User: The target is the bacterial ethyl tert-butyl ether degradation protein EthD.

Target sequence: MIKLVMCVRRRPEMSRKEFQEYWRTHHGPLFQRFASAYKARRYVQSHTIDTPLNEDVRRSRGMSQEYDGVAEIWWESEEDFVDAISSAEGQRPRSVFLDDEAKFIDFSQSAAFFTQEHVLVKENG

Starting nanobody, numbered sequentially along the chain: QLQLVESGGGLVQAGGSMRLSCAASRNVVGYVVGWHRQAPGKQRELVAKILKPYPIYADSVKGRFTISRDNTKNTVYLQMNSLKVEDTAVYYCAAYDLVAFKNYWGQGTQVTVSS

Folding the sequences together gives this model.
């Protein structure tokens, strides 16, 4: 399995609450509708919470950046991802996702990269 | 506009080999490029496509066909080995622009495999 990680920041005209509500209640169901056609195996949204712990963690490490959330999408393989974005069934969902993302995500302030997971501490349930 | 021109088609005996070429009018590095085919009375079907280094093949051609590209010549190749009569079709070069979400097609080249 491979995973796309997207560290996302909201568009400047939105509050974090507005961004996270749109993401959860509009973009999330849109992704769910087309996930099978897009060959996505798993999709997770991690929404940044409003806690003073965020600043404490960053300050202790000299970090300056905070994101409004992280999206994670899994595919079986890199070939499945390429097929998903280029097949007749996947081209339209990809276009729909990108058009919708542009409404609430500031792409220039966001980051995306593929990862491979290494589970070092396991949790049951 | 991206233009795609196929060449290399023709008549070949079953068991033979043939190489198709597709010349693109400009650089296609950010495109998924490939080949589709359409036999008489059938729907157009994927043969092979590539976003380097990730080739994808239809099951019916795996092990017999190889897709490759030469970005310095803006050219996509389809090497077809162990040809069968059922490979007879018009072969179309295709390119999909991942940024503009546009598909481009060539005019097609006929491949005829005789028994």
């Amino acid at each position: 399995m491979i995973k796309l990680v997207m560290c996302v920041r909201r568009r400047p005209e939105m509050s974090r609450k507005e961004f996270q509500e749109y993401w959860r209640t509009h973009h999330g169901p849109l992704f769910q509708r087309f996930a099978s056609a897009y060959k996505a195996r798993r999709y997770v949204q991690s929404h940044t919470i409003d806690t003073p712990l965020n600043e404490d963690v960053r300050r202790s490490r000299g970090m300056s950046q905070e994101y409004d959330g992280v999206a994670e999408i899994w595919w079986e393989s890199e070939e499945d991802f390429v097929d998903a974005i280029s097949s007749a069934e996947g081209q339209r969902p990809r276009s729909v996702f990108l058009d919708d993302e542009a409404k609430f995500i500031d792409f220039s302030q966001s980051a995306a990269f593929f990862t491979q997971e290494h589970v070092l501490v396991k949790e049951n349930g | 506009q991206l233009q795609l021109v196929e060449s290399g088609g023709g008549l070949v005996q079953a068991g033979g080999s043939m190489r198709l070429s597709c010349a693109a009018s400009r650089n296609v590095v950010g495109y998924v490029v490939g080949w589709h085919r359409q036999a008489p009375g059938k729907q157009r079907e994927l043969v092979a496509k590539i976003l380097k280094p990730y080739p994808i093949y239809a099951d019916s051609v795996k092990g017999r066909f190889t897709i490759s590209r030469d970005n310095t010549k803006n050219t996509v190749y389809l090497q077809m080995n162990s040809l069968k009569v059922e490979d007879t079709a018009v072969y179309y070069c295709a390119a999909y622009d991942l940024v503009a979400f546009k598909n481009y097609w060539g005019q097609g080249t006929q491949v005829t495999v005789s028994s």

Advisor: Every structure and effect here comes from a computed prediction of the interface, with nothing measured in a lab.

User: What does Y54N+Y96S+L98F do? The binder's Y54 touches target E78, E79 and V82, its Y96 touches S86 and Q91, and its L98 touches I85 and R94.

Advisor: This variant ranks far lower than the starting design, which remains the baseline. No reliable pose emerges, so it is only a guess that removing both tyrosine rings costs too much contact surface.

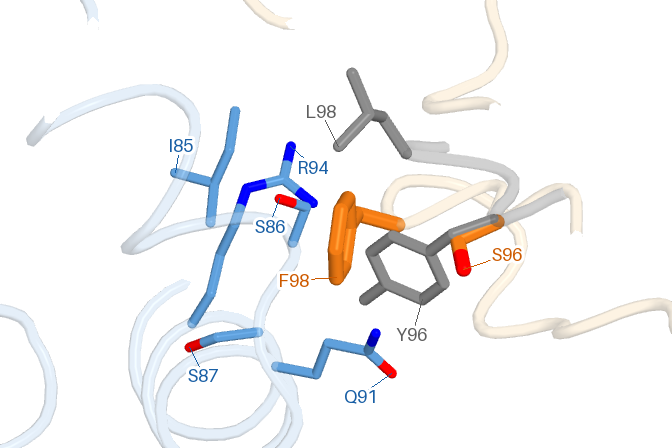
L98F and Y96S overlaid on the earlier pose near target I85, S86, Q91 and R94, with old side chains gray, new ones orange and target residues blue. Only one of the repeated predictions is pictured each time, with dashes for its possible hydrogen bonds; the text counts only contacts that most of the models share.

User: What about K49Y+Y54K+L98H? Of these binder residues, K49 forms a salt bridge with target D83 and a hydrogen bond to S86.

Advisor: The predicted effect is strongly negative, and the binder cannot be placed with confidence. Tyrosine cannot keep the salt bridge, but any of the mutations could be responsible.

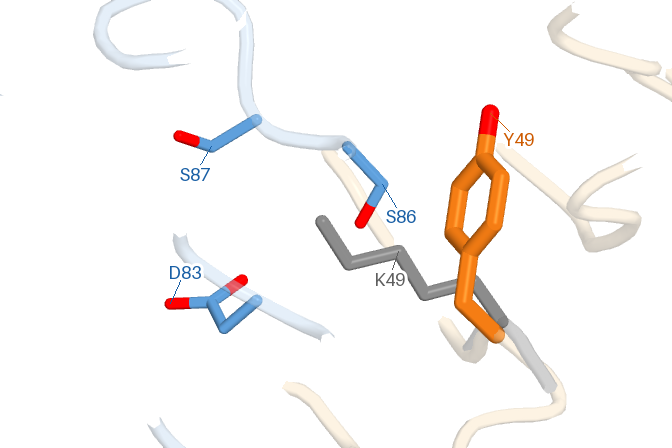
K49Y overlaid on the earlier pose beside target D83, S86 and S87.

User: And K49R+Y96R+N103S? The binder's N103 hydrogen-bonds to target Q91, which its Y96 also touches.

Advisor: It ranks far lower, again without a dependable pose. Keeping a positive charge at 49 is evidently not enough in this combination.

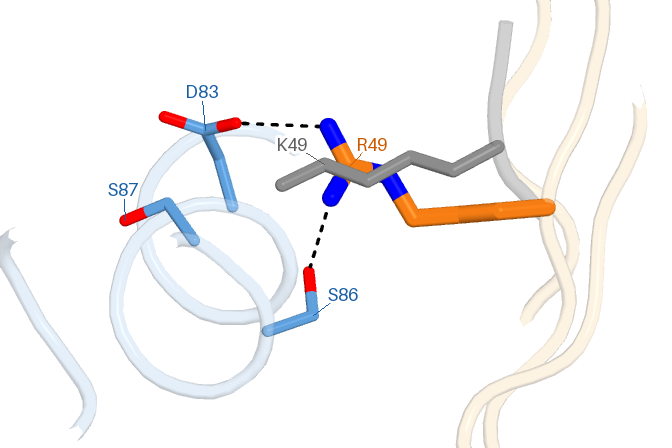
K49R with target D83, S86 and S87.

User: How does Y54V+P55A fare? In CDR2, Y54 hydrogen-bonds to target E78, while P55 only grazes E79.

Advisor: This is expected to be a much stronger binder, and it becomes the baseline. V54 loses the hydrogen bond but still rests against target E78, E79 and V82. A55 stays marginal, and the binder's I56 now reaches E79. A compact side chain and the removal of proline may let the loop settle against the helix, though their contributions cannot be separated.

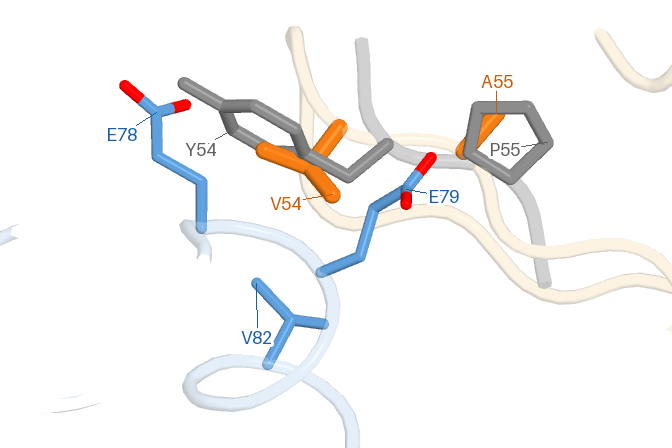
Y54V+P55A with target E78, E79 and V82.

User: What happens with I56V? That isoleucine lies against target E79, V82 and D83.

Advisor: The variant ranks higher and is carried forward. Valine touches the same residues, so the contacts do not explain the gain. Being one carbon smaller, it may fit more comfortably against the helix.

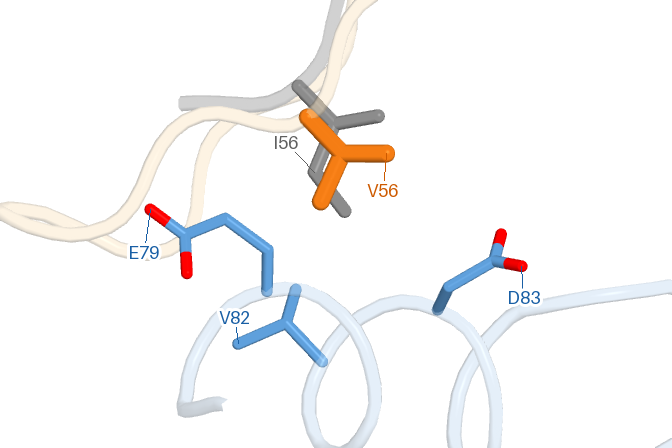
I56V with target E79, V82 and D83.

User: And K52R+P53T+K102A? None of these binder residues has a lasting contact with the target.

Advisor: The predicted effect is positive, making this the baseline. The replacements form no lasting contacts either. An indirect effect of loop shape or reduced positive charge is possible, but no single mutation can take the credit.

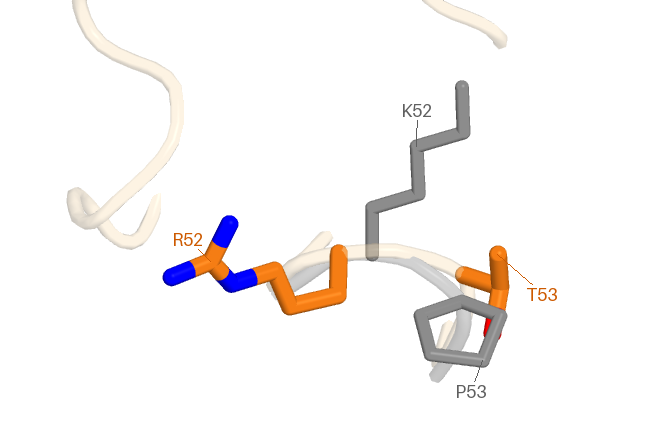
K52R and P53T, with no target residue near enough to draw.

User: What does V32Q+K49R do? The binder's V32 touches target S86, and its K49 engages both D83 and S86.

Advisor: It ranks lower than the baseline. Q32 still touches S86, while R49 keeps the D83 salt bridge, lies against V82, S86 and S87, and hydrogen-bonds to the S86 backbone. The contacts show no obvious defect, though the longer side chains may crowd each other.

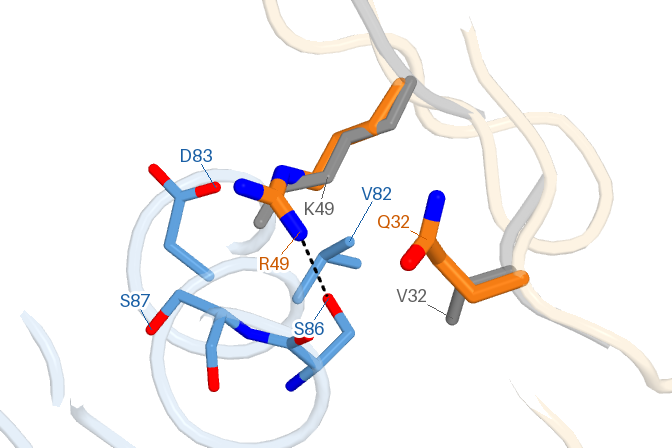
V32Q+K49R with target V82, D83, S86 and S87.

User: What about Y31S+A100R, at CDR1 and CDR3 positions that do not consistently reach the target?

Advisor: The ranking is essentially unchanged, so the baseline stays. Neither new residue engages the target, which probably explains why such different side chains are tolerated.

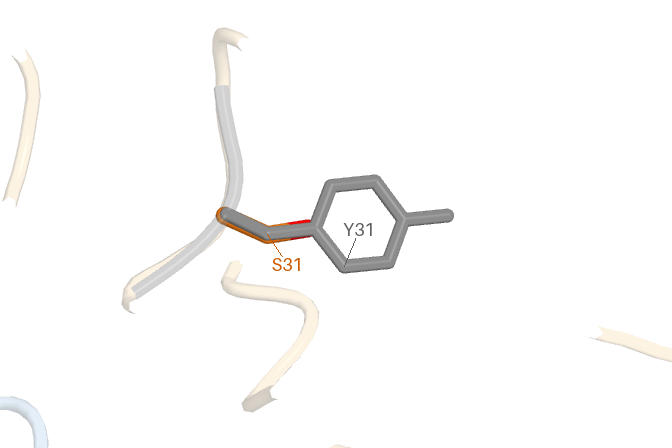
Y31S, with no target residue close enough to show.

User: How about V32L+Y96Q+L98I? The binder's V32 and Y96 meet target S86, Y96 also meets Q91, and its L98 rests on I85 and R94.

Advisor: A much weaker binder is expected. L32 still touches S86, and Q96 hydrogen-bonds to Q91 and the S86 backbone. I98 retains only a backbone hydrogen bond to R94. Elsewhere, binder V56 loses target D83, and N103 loses its bond to Q91. The new polar bonds may be poor compensation for the ring at 96, although that change is not isolated.

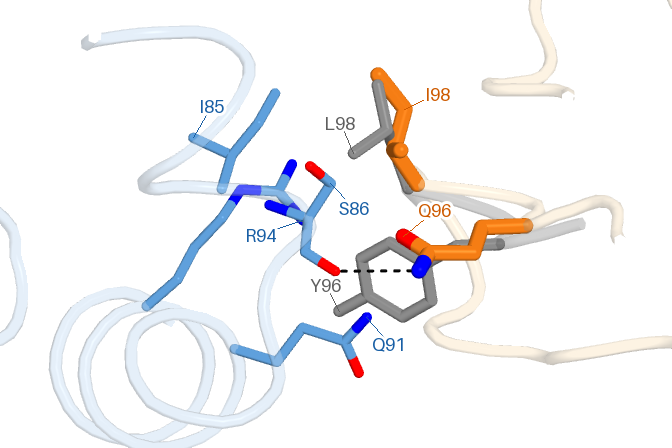
Y96Q and L98I with target I85, S86, Q91 and R94.

User: And V56Y+L98V+F101I? The binder's V56 sits on target E79, V82 and D83, its L98 on I85 and R94, and its F101 on R94 and S95.

Advisor: The predicted effect is strongly negative. Y56 keeps E79 and D83 but misses V82, V98 holds only the backbone bond to R94, and I101 merely brushes R94. Extra bulk at 56 and a missing ring at 101 are both plausible causes.

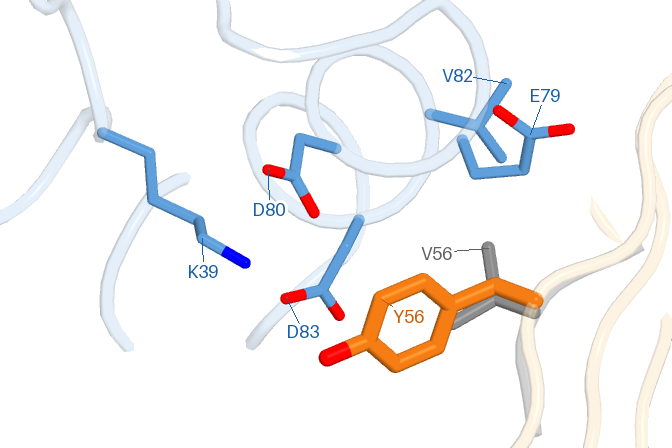
V56Y with target E79, V82, D83 and nearby residues.

User: What does V29T+V54Y+V56I do? The binder's V29 has no steady contact, while V54 and V56 together cover target E78, E79, V82 and D83.

Advisor: It ranks lower. Y54 regains its hydrogen bond to E78 but loses E79, I56 keeps the same partners as valine, and the binder's L98 no longer rests against R94. This fits the earlier suggestion that compact residues suit this stretch of CDR2.

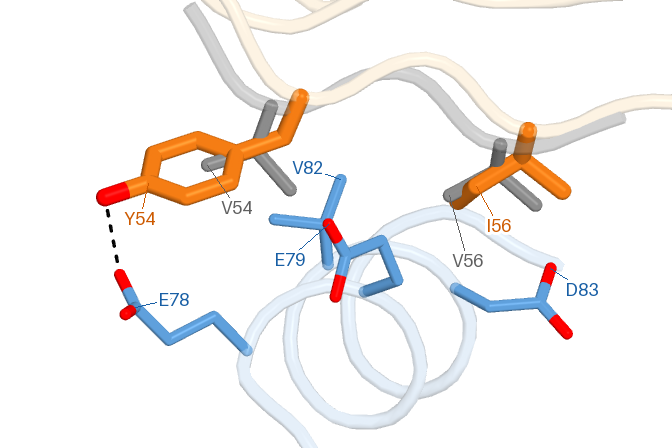
V54Y and V56I with target E78, E79, V82 and D83.

User: How does Y96F+L98M fare? The tyrosine contacts target S86 and Q91, and the leucine contacts I85 and R94.

Advisor: The predicted effect is neutral, and the mutations are not carried forward. F96 and M98 preserve those contacts, including the backbone bond to R94. The hydroxyl at 96 therefore looks dispensable when the ring remains.

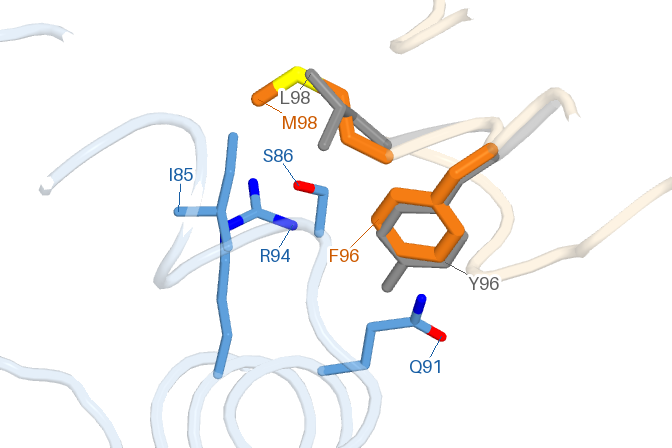
Y96F+L98M with target I85, S86, Q91 and R94.

User: What about V54Q+F101I? The binder's V54 lies on target E78, E79 and V82, and its F101 on R94 and S95.

Advisor: This variant ranks far lower. Q54 keeps its neighbors and adds a hydrogen bond to E78, whereas I101 only skims the target's R94, S95 and L98. A flat ring can lie along an arginine side chain as isoleucine cannot, so F101I seems the likelier cause, though V54Q may contribute.

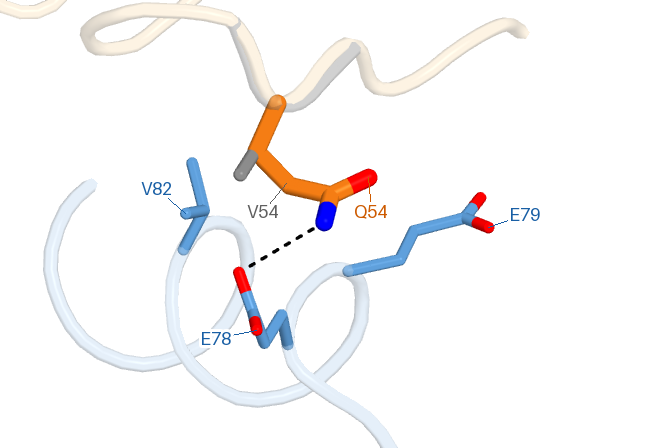
V54Q with target E78, E79 and V82.

User: And L51W+Y96F? The binder's L51 touches target V82, and its Y96 touches S86 and Q91.

Advisor: It is expected to be a far weaker binder. Both replacements keep their partners, and binder K49 gains packing against S86, so lost contacts are not the explanation. Since Y96F is tolerated alongside L98M, suspicion falls on tryptophan being too bulky beside V82.

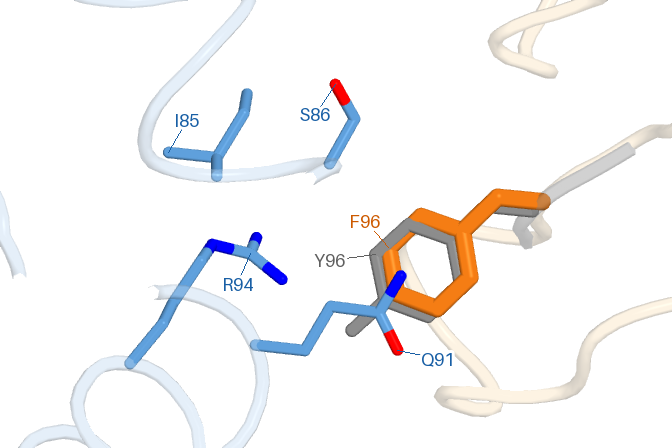
Y96F with target I85, S86, Q91 and R94.

User: What happens with A55V+Y96R+F101Y? The binder's A55 grazes target E79, Y96 meets S86 and Q91, and F101 meets R94 and S95.

Advisor: The predicted effect is large and negative. V55 remains marginal. R96 keeps both partners and hydrogen-bonds to Q91 and the S86 backbone, but binder N103 loses its bond to Q91. Y101 keeps S95 and loses R94. Arginine may compete with N103 for Q91, and the shift at 101 could add to the cost.

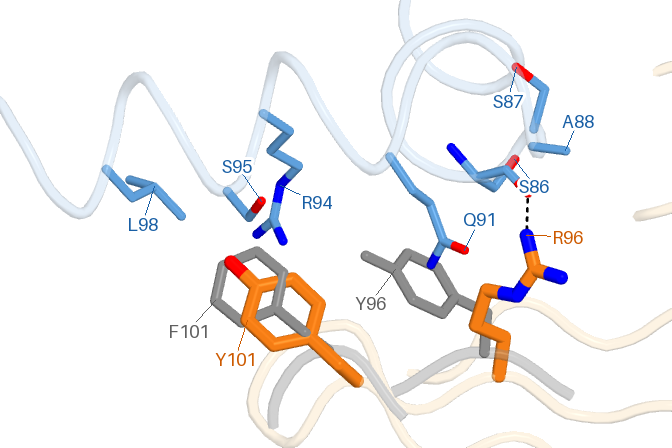
Y96R and F101Y with target S86, Q91, R94, S95 and their neighbors.

User: How about Y96R+F101W, replacing those same rings that face target S86, Q91, R94 and S95?

Advisor: It also ranks far lower. R96 makes only a hydrogen bond to the S86 backbone, W101 lies on Q91 and R94 without S95, and the binder's N103 again loses Q91. A larger ring at 101 apparently cannot offset the change at 96, and may itself be disruptive.

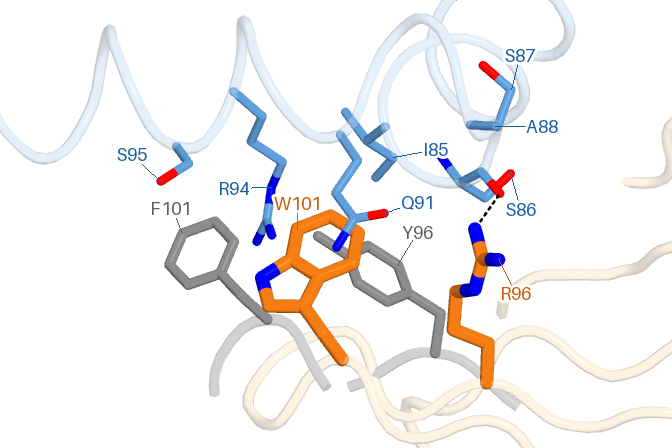
Y96R+F101W with target S86, Q91, R94, S95 and surrounding residues.

User: What does K49T+Y96T do? The lysine pairs with target D83 and bonds to S86, and the tyrosine spans S86 and Q91.

Advisor: A much weaker binder is predicted. T49 touches S86 without the salt bridge, T96 hardly reaches Q91, and binder N103 loses its hydrogen bond. Although binder V32 picks up target I85, the threonines seem too short to replace what is lost.

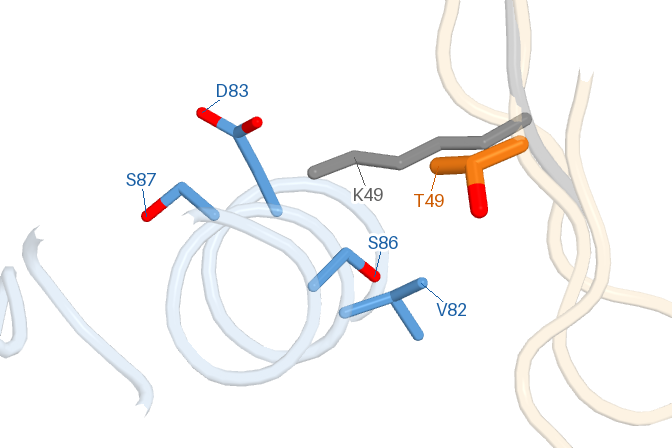
K49T with target V82, D83, S86 and S87.

User: And V29T+L98P+A102E? Of these binder residues, only L98 steadily contacts the target, at I85 and R94.

Advisor: It ranks about level with the baseline, which is retained. P98 gives up the packing but keeps the backbone hydrogen bond to R94, while T29 and E102 stay unengaged. This suggests that side-chain packing at 98 is not essential, and that the drops seen with L98I and L98V may owe more to their accompanying mutations.

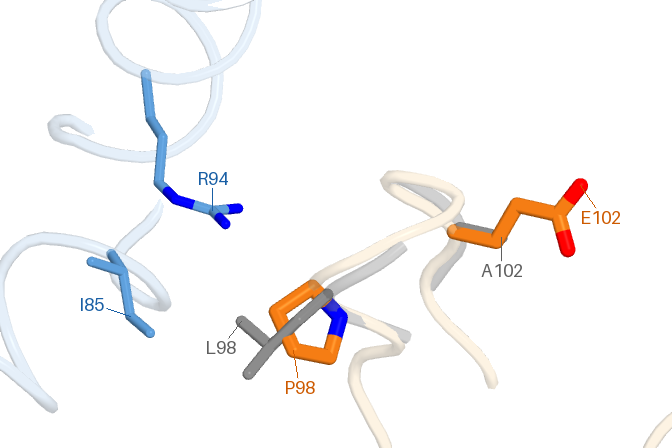
L98P and A102E with target I85 and R94.

User: What about V54E+V56H+L98D? The valines cover target E78, E79, V82 and D83, and the leucine meets I85 and R94.

Advisor: The predicted effect is strongly negative, with no trustworthy pose to inspect. Glutamate at 54 might be repelled by target E78 and E79, but a bulkier 56 or a charged 98 could also matter.

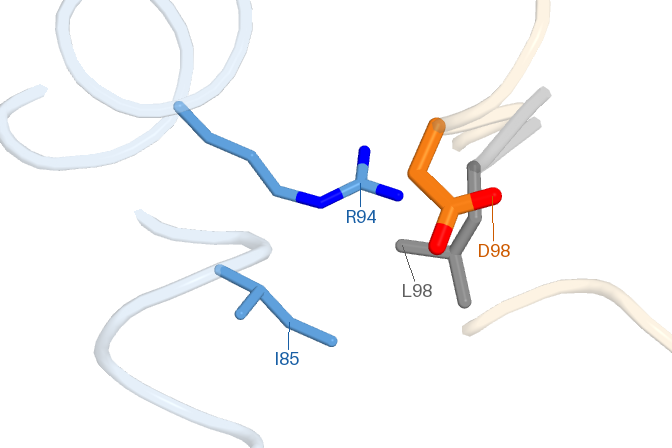
L98D overlaid on the earlier pose beside target I85 and R94.

User: Which design comes out best overall?

Advisor: The one carrying K52R+P53T+Y54V+P55A+I56V+K102A. It ranks far higher than the start and has a confidently predicted interface.

Its sequence: QLQLVESGGGLVQAGGSMRLSCAASRNVVGYVVGWHRQAPGKQRELVAKILRTVAVYADSVKGRFTISRDNTKNTVYLQMNSLKVEDTAVYYCAAYDLVAFANYWGQGTQVTVSS

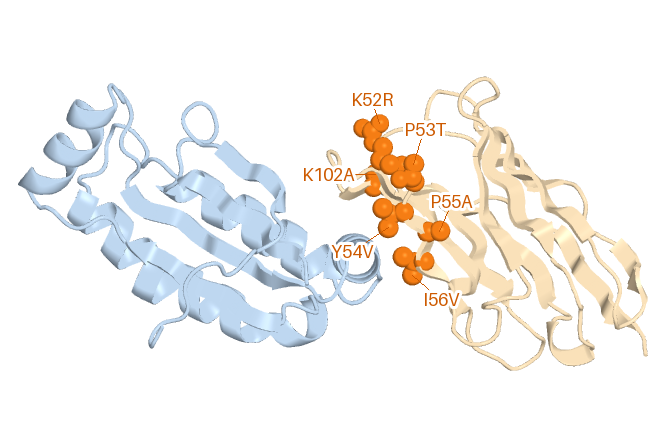
The whole final complex, with the target pale blue, the binder pale orange and side chains that differ from the start as orange spheres.

User: What does this target want from a binder?

Advisor: Along the target's acidic helix from E78 to S86, the predictions favor modestly sized aliphatic side chains around V82, namely the binder's L51, V54 and V56. They also favor lysine at 49 to pair with target D83 and bond to S86, with V32 alongside. Only the preference for valine over isoleucine at 56 rests on a single mutation, and the rest is inferred from combinations.

In CDR3, they favor an aromatic ring at 96 against target S86 and Q91, phenylalanine at 101 against R94 and S95, and N103 bonding to Q91. Binder position 98 is more forgiving, accommodating leucine, methionine or proline with the backbone bond to R94 intact.

The predictions argue against bulky residues at 51, 54 and 56, longer side chains at 32, replacing K49 or F101, and trading the ring at 96 for a polar or charged side chain, even one that adds hydrogen bonds.